Biochemist: Here are the two sequences.

The target, methylated-DNA--protein-cysteine methyltransferase: MPAYFYESILGEICIAENNGEITNVYFPNEKLSLDMEIAEAPILKEANNQLQSYLKGQLKEFSLPLNPKGTEFMKKVWIALCEIPYGETASYKDIAEKIGSPKAARAVGLANNRNPIPIIIPCHRVIGKNGSLIGYGGGLELKKTLLSIEER

The starting nanobody: QVQLVESGGGSVQAGGSLRLSCAASGQTSGVENYGWFRQAPGKEREGVAALKINRGYTYYADSVKGRFTVSLDNAKNTVYLQMNSLKPEDTALYYCAALDYAADDDDDDEPTLYWGQGTQVTVSA

Folding the sequences together gives this model.
């Protein structure tokens, strides 16, 4: 699975692909997959170009082939996350209703927490009520940064 | 429900080390995040370190970065906080927390946050 490291304002991130489709984005201090090979495949270079443009506030919508691994329910959630417009937010309940599973807000939260392609699949646009000290403990400043970029 | 029991607190001189443990029990299969928080007298509780089980992401407050390490023994459902190079300003009551995503009967919009009772850490000059 080709992967490559890129410098960003968020630190050194890793982008991975399989068969020309993006599978993962890793933040600094995350455990990387053992199947990775360091190679800058063309789609990784394009993904980084779009990511850097997004971080500069110059790109509002990603145009990349994605193949995140997960359950069918999680994939429905991730598709619905991609439909949240730039600069807008949604609750877990909003997403649960959108995918036809209105009683599944907590399961939506789990899928959001396990998003393998953060930023590109915009899990940061989902807002909980309790300001979840631990749920954001690893990503609270990142989430604030991404939302701040989108407010410009 | 999730129960959390901290241990390993105590008194130590500045520069010393302590290792805190947090044993999680009950219905832990839905827990996705563990965290360590601390509260000094007269201050608000603050986040110290956190661990996201999925992909092992770790977070540290700037004040402890490089000195503290959070880890999980998933087989024992036990979260650790290794605290090195301790300073008097690290004196606080330390709490373990767990964020549980398991669905319940009433299906709240948010995961449930569980807290332990806390363990005291005192660092003397």
């Amino acid at each position: 699975m080709p992967a490559y490291f890129y410098e960003s304002i968020l630190g050194e991130i890793c982008i991975a692909e399989n068969n020309g489709e993006i599978t993962n984005v890793y933040f600094p201090n995350e455990k990387l997959s053992l199947d990775m090979e360091i190679a800058e495949a063309p789609i990784l270079k394009e993904a980084n170009n779009q990511l850097q443009s997004y971080l500069k506030g110059q790109l509002k919508e990603f145009s990349l082939p994605l193949n995140p691994k997960g359950t069918e329910f999680m994939k429905k959630v991730w598709i619905a996350l991609c439909e949240i417009p730039y600069g807008e937010t949604a609750s877990y309940k909003d997403i649960a209703e959108k995918i036809g599973s209105p009683k599944a807000a907590r399961a939506v939260g789990l899928a959001n927490n396990r998003n393998p392609i953060p930023i590109i699949i915009p899990c940061h646009r989902v807002i909980g009520k309790n300001g979840s000290l631990i749920g954001y403990g690893g990503g609270l400043e990142l989430k604030k940064t991404l939302l701040s970029i989108e407010e410009r | 429900q999730v129960q959390l029991v901290e241990s390993g607190g105590g008194s130590v001189q500045a520069g010393g080390s302590l290792r805190l443990s947090c044993a999680a029990s009950g219905q832990t299969s839905g827990v996705e995040n563990y965290g360590w928080f601390r509260q000094a007298p007269g201050k608000e509780r603050e986040g110290v370190a956190a661990l996201k089980i999925n992909r092992g992401y770790t977070y540290y407050a700037d004040s402890v970065k490089g000195r503290f390490t959070v880890s999980l023994d998933n087989a024992k459902n036990t979260v650790y906080l290794q605290m090195n190079s301790l300073k008097p300003e690290d004196t606080a009551l330390y709490y373990c927390a767990a964020l549980d995503y398991a669905a319940d009967d009433d299906d709240d919009d948010e995961p449930t946050l569980y807290w332990g009772q806390g363990t005291q850490v005192t660092v003397s000059a």

Where do they meet?

Structural biologist: All structures and effects here come from computational prediction, not measurement. Numbering runs sequentially along each chain, with no antibody scheme. The nanobody's CDR2 lies by target residues Val25 to Lys31. CDR1 and CDR3 meet the target helix bearing Arg106, Leu110 and Asn113, while CDR3 and the framework cover the target's Leu133 and Ile134.

Biochemist: What does E110D do in CDR3?

Structural biologist: Binder Glu110 rests on target Gly128 and Lys129, hydrogen-bonding to Asn130 and the Lys129 backbone. The swap leaves predicted binding about level. Aspartate loses the Asn130 bond but adds a backbone bond to target Arg106, perhaps an even trade.

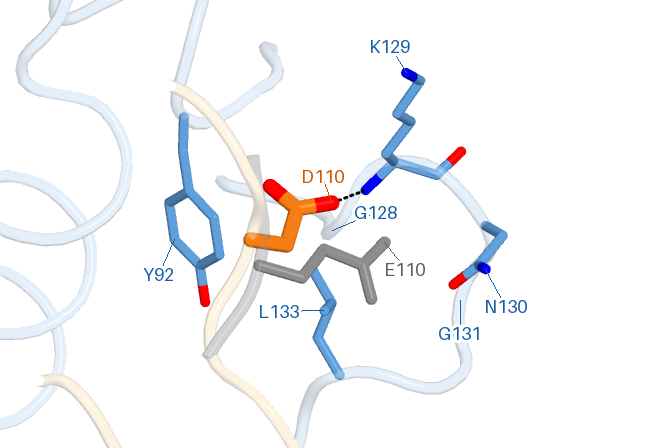
E110D near target Gly128, Lys129 and Asn130, with the old side chain gray, the new one orange and target residues blue. The close-ups each come from a single predicted structure, whose polar contacts are dashed; only those that persist from model to model count as bonds in the text.

Biochemist: And N33Y/Y101R/D109E?

Structural biologist: Binder Asn33 touches target Ile134, Tyr101 lies on the target helix at Gly109 and Asn113, and Asp109 only grazes the target. The modelled interaction gets far weaker, with no reliable placement of the nanobody. Arginine may be unwelcome near target Arg106, but no single swap can be blamed.

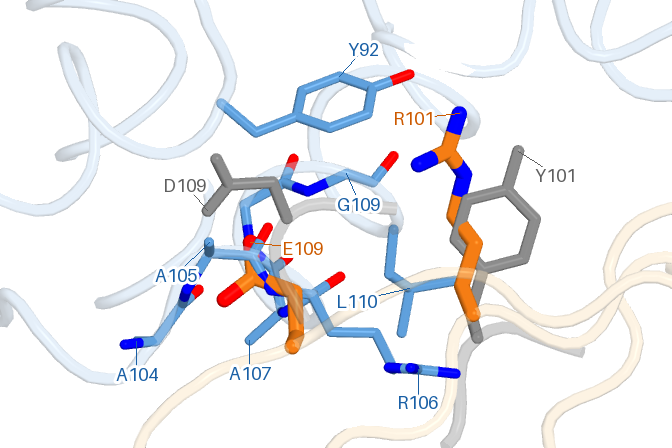
Y101R and D109E, overlaid on the earlier pose, near target Tyr92, Arg106 and Leu110.

Biochemist: What about D109L?

Structural biologist: Binder Asp109 brushes target Tyr92, Lys93, Ala105 and Lys129. Predicted stability hardly moves. Leucine also just skims the surface, and although binder Asp108 gains a salt bridge to target Lys93, the charge at 109 seems dispensable here.

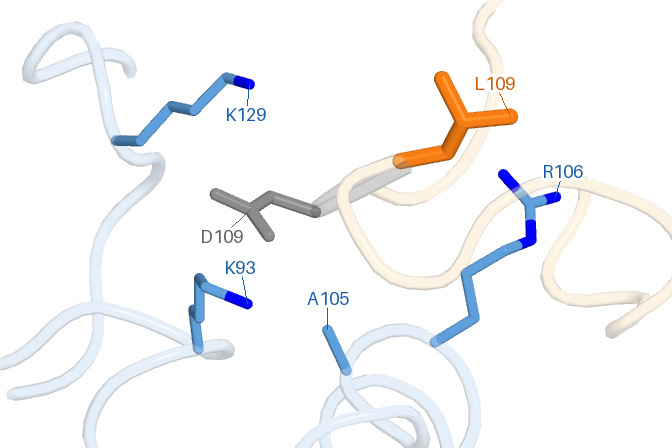
D109L beside target Lys93, Ala105, Arg106 and Lys129.

Biochemist: How does Y101M fare?

Structural biologist: It replaces the ring lying on target Gly109 and Asn113. The modelled interaction stays much the same. Methionine keeps both contacts and reaches target Leu110, so a flexible hydrophobic chain can apparently stand in for tyrosine.

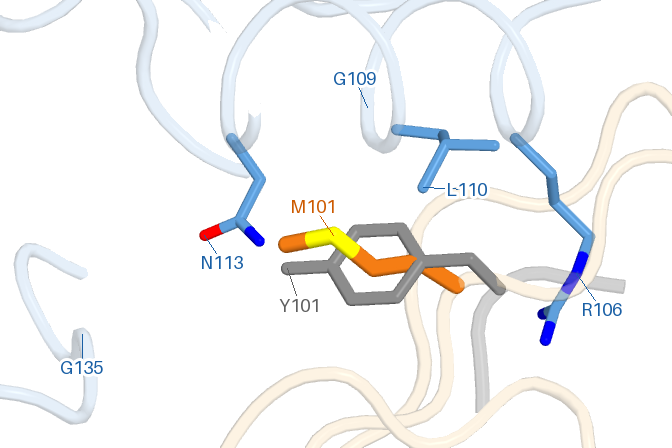
Y101M against target Gly109, Leu110 and Asn113.

Biochemist: Suppose the candidate is L99I/Y101S/T112S.

Structural biologist: Binder Leu99 sits against target Ile134, Tyr101 covers the helix, and Thr112 has no lasting contact. These swaps are predicted to destabilize the complex severely, leaving its arrangement uncertain. Serine may leave the helix too bare, though the other swaps could contribute.

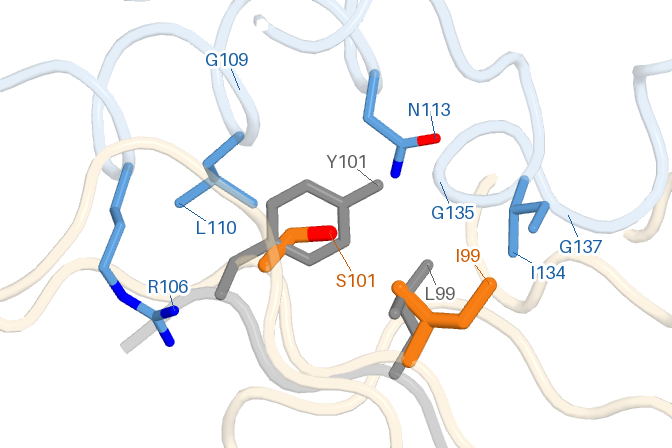
Y101S and L99I near target Gly109, Asn113 and Ile134.

Biochemist: And D109P?

Structural biologist: This is again the aspartate at the fringe of target Lys93 and Lys129. Binding is predicted to be essentially unchanged. Proline makes only glancing contacts, which suggests the loop tolerates a stiffer backbone here.

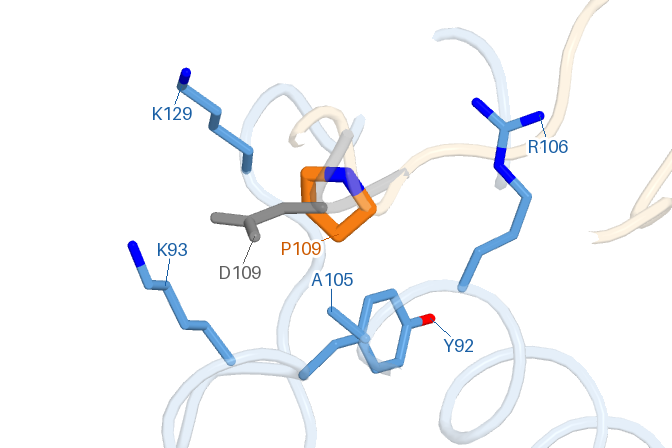
D109P near target Tyr92, Ala105 and Arg106.

Biochemist: What happens with R55Y/A102V/L113R?

Structural biologist: Binder Arg55 forms a salt bridge with target Glu30, lies against Tyr26 and Pro116, and hydrogen-bonds to the backbones of Val25, Lys31 and Pro116. Binder Ala102 grazes target Arg106, and Leu113 touches target Ile134. The candidate is predicted to diminish binding sharply, and no dependable pose emerges. Losing the arginine's network or putting charge on a hydrophobic patch could each be responsible.

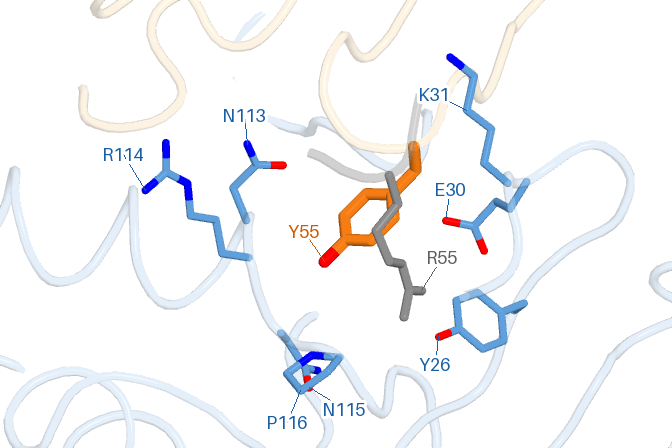
R55Y near target Tyr26, Glu30, Lys31 and Pro116.

Biochemist: What of Y101F?

Structural biologist: It removes just the hydroxyl from the ring on target Gly109 and Asn113. The modelled interaction gets stronger, making this the best design so far. Phenylalanine also reaches target Leu110, and binder Asn33 gains a hydrogen bond to target Asn113. Methionine reached Leu110 without benefit, so I suspect a flat, wholly nonpolar ring fits best over the exposed glycine.

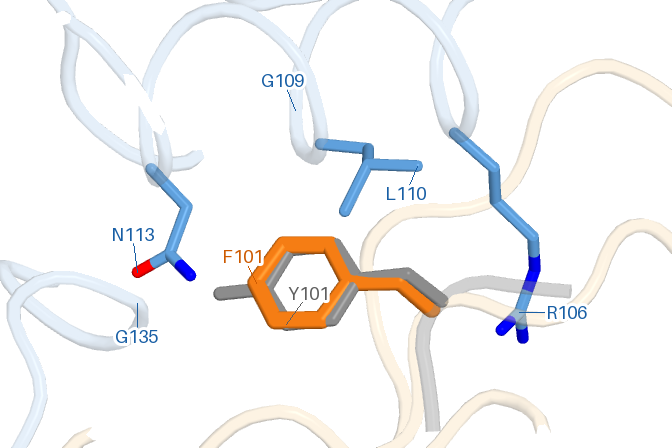
Y101F over target Gly109, Leu110 and Asn113.

Biochemist: From there, F101Q?

Structural biologist: Binder Phe101 covers target Gly109, Leu110 and Asn113. Glutamine is predicted to destabilize the complex greatly. It touches the same three residues, while binder Asp100 loses a backbone bond to target Arg106. Touching is evidently not enough, and a polar amide is probably costly to bury here.

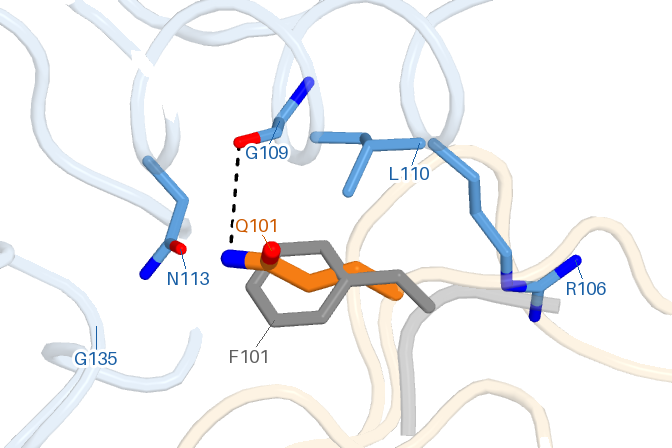
F101Q against target Gly109, Leu110 and Asn113.

Biochemist: How about N54S/R55Y/Y57T in CDR2?

Structural biologist: Binder Asn54 meets target Arg114, Arg55 holds its network around target Glu30, and Tyr57 leans on target Phe27 and Glu30. The modelled interaction gets weaker. The pose shifts, Ser54 and Tyr55 both bond to target Arg114, and Thr57 keeps only Glu30. The lost salt bridge and backbone bonds are plausible causes, though not isolated ones.

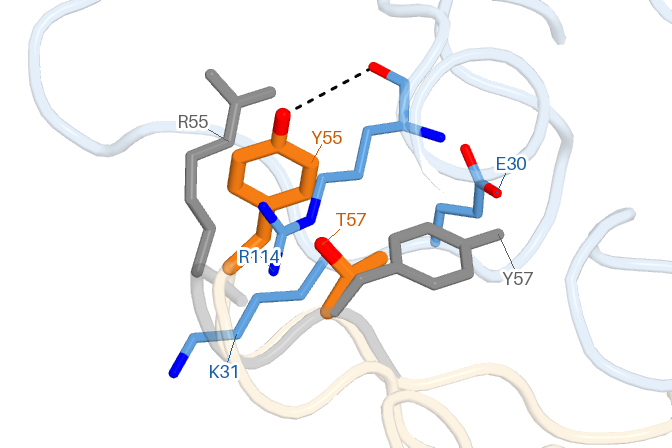
R55Y and Y57T, with the earlier binder overlaid on the new pose, near target Glu30, Lys31 and Arg114.

Biochemist: And D100H/F101D/D107G?

Structural biologist: Binder Asp100 makes a backbone bond to target Arg106, Phe101 covers the helix, and Asp107 scarcely reaches target Lys103. Predicted binding diminishes drastically, with no trustworthy structure to inspect. A charge at 101 would fit glutamine's lesson, but the three effects cannot be separated.

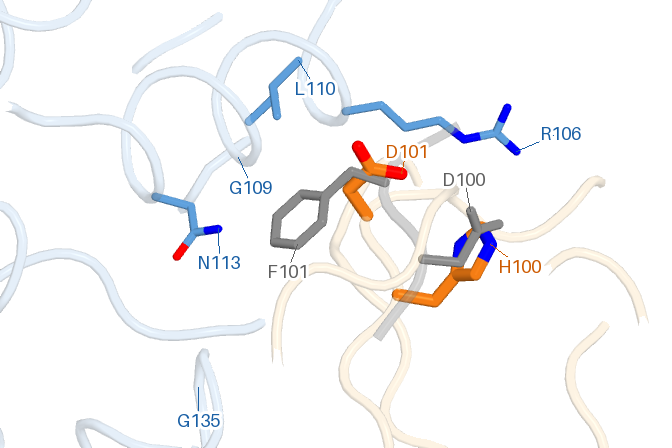
F101D and D100H near target Arg106, Gly109 and Leu110.

Biochemist: What does N54Y do?

Structural biologist: Binder Asn54 rests against target Arg114. The swap is predicted to stabilize the complex and joins Y101F in the best design so far. Tyrosine keeps that contact and adds a hydrogen bond to the Arg114 backbone, while binder Pro111 gains a backbone bond to target Asn130. A broad ring with a polar tip probably suits the long arginine.

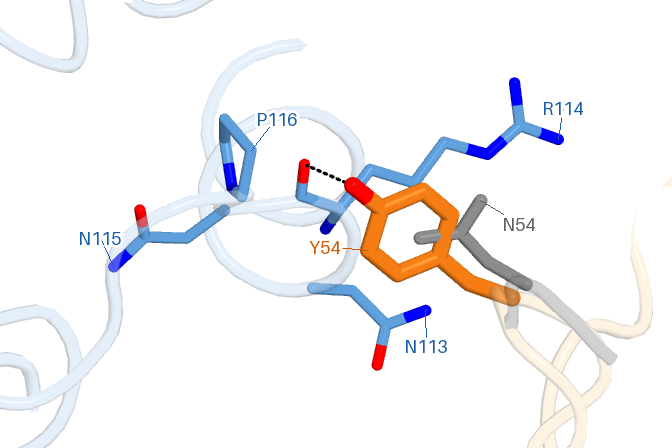
N54Y beside target Asn113, Arg114 and Pro116.

Biochemist: On that background, P111G?

Structural biologist: Binder Pro111 touches target Tyr92 and has that bond to Asn130. The modelled interaction holds roughly steady. Glycine gives up both, but binder Phe101 and Asp105 now engage target Arg106, which may compensate.

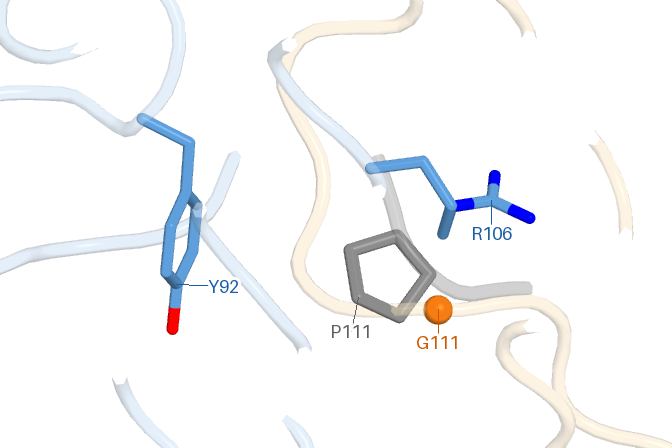
P111G near target Tyr92 and Arg106.

Biochemist: And Y57H?

Structural biologist: Binder Tyr57 lies along target Phe27, Asn29 and Glu30. Histidine makes little difference to predicted binding. It retains Phe27 and Glu30, so a smaller ring seems sufficient.

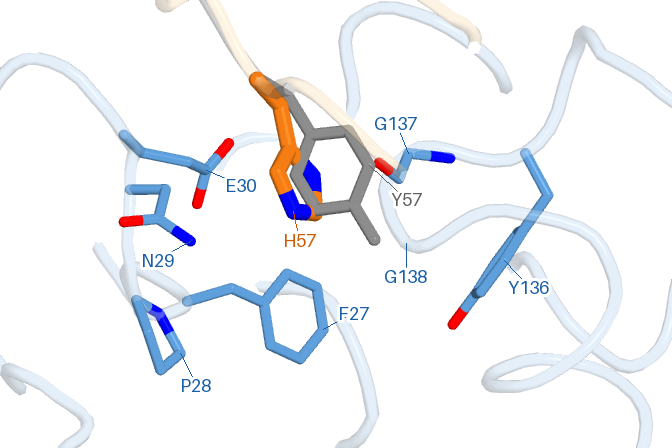
Y57H beside target Phe27, Asn29 and Glu30.

Biochemist: What about L113W?

Structural biologist: Binder Leu113 nestles against target Asn130 and Ile134. The complex is predicted to be about as stable. Tryptophan touches target Gly137 instead, and binder Asn33 loses its contacts, so the bulk seems to rearrange the interface without profit.

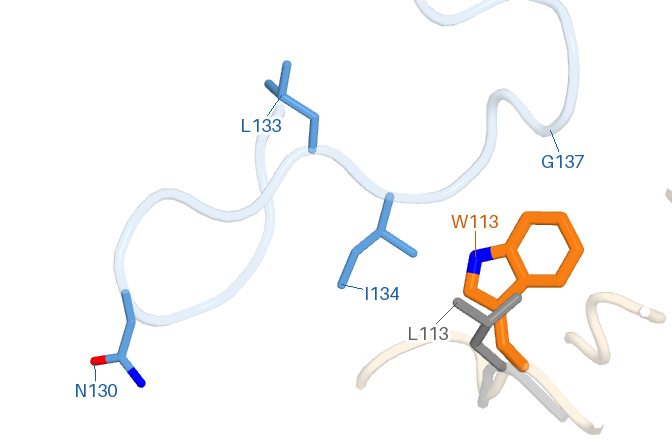
L113W among target Asn130, Ile134 and Gly137.

Biochemist: And L113I?

Structural biologist: The same leucine on target Asn130 and Ile134 becomes its isomer. Again, the modelled interaction is comparable. Isoleucine settles on target Leu133, suggesting that this patch accepts several hydrophobic shapes.

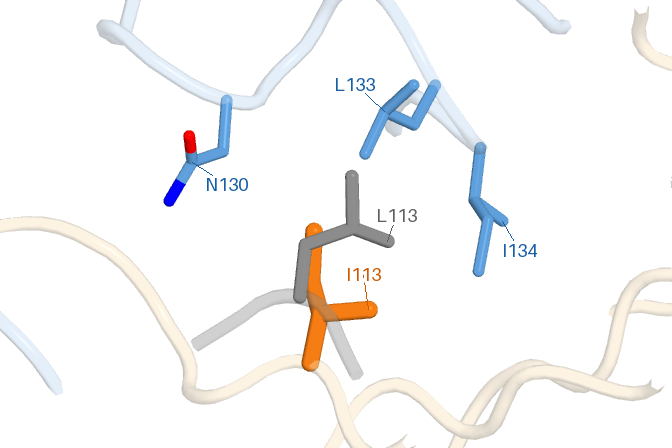
L113I near target Asn130, Leu133 and Ile134.

Biochemist: What comes of G56E/Y59R/P111G?

Structural biologist: Binder Gly56 grazes target Asn29 and Lys31, Tyr59 lies on target Gly137 and Gly138, and Pro111 contacts target Tyr92 and Asn130. Together the swaps are predicted to boost binding, and all three are kept. Glu56 forms a salt bridge with target Lys31, Arg59 leans on target Leu140, and Gly111 makes backbone bonds to target Arg106 and Asn130. P111G alone was neutral, so the gain probably needs at least one CDR2 swap.

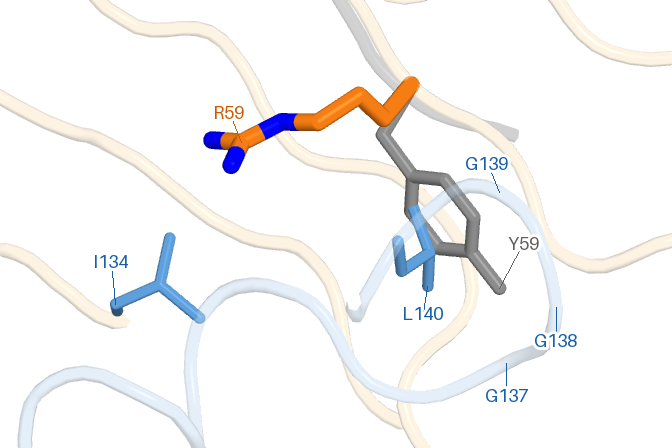
Y59R near target Gly137, Gly138 and Leu140.

Biochemist: Which design is best overall?

Structural biologist: That one, carrying N54Y/G56E/Y59R/Y101F/P111G. Its modelled interaction is far stronger than the starting nanobody's, and the interface is confidently predicted.

Its sequence: QVQLVESGGGSVQAGGSLRLSCAASGQTSGVENYGWFRQAPGKEREGVAALKIYREYTRYADSVKGRFTVSLDNAKNTVYLQMNSLKPEDTALYYCAALDFAADDDDDDEGTLYWGQGTQVTVSA

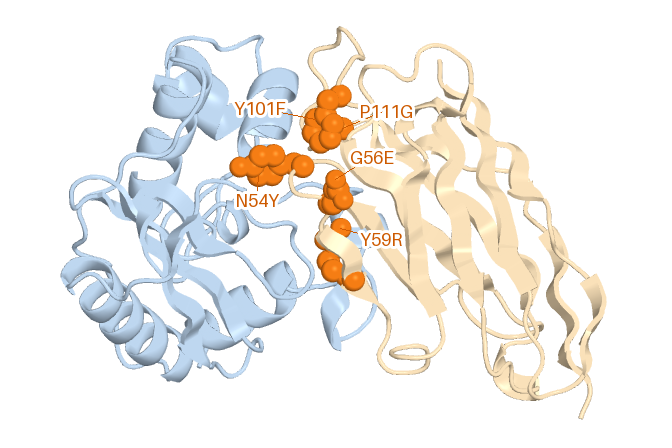
The final complex, with the target pale blue, the binder pale orange and side chains that differ from the start as orange spheres.

Biochemist: So what does this target want from a binder?

Structural biologist: The predictions favor a nonpolar ring at binder position 101, over target Gly109 and Leu110, and tyrosine at 54, against target Arg114. They favor keeping Arg55 for target Glu30 and the nearby backbone, with a ring at 57. Glu56, opposite target Lys31, and Arg59 have support only as part of a combination.

Binder Phe37, Leu99 and Leu113 give hydrophobic cover to target Leu133 and Ile134, while binder Glu32 and Asp105 pair with target Arg114 and Arg106. Positions 109 to 111 tolerated single swaps, though they make many hydrogen bonds in the final model.

The clearest thing to avoid is a polar side chain like glutamine at 101. Small or charged residues there, replacement of Arg55 and a charge at 113 also look risky, although each appeared only alongside other swaps.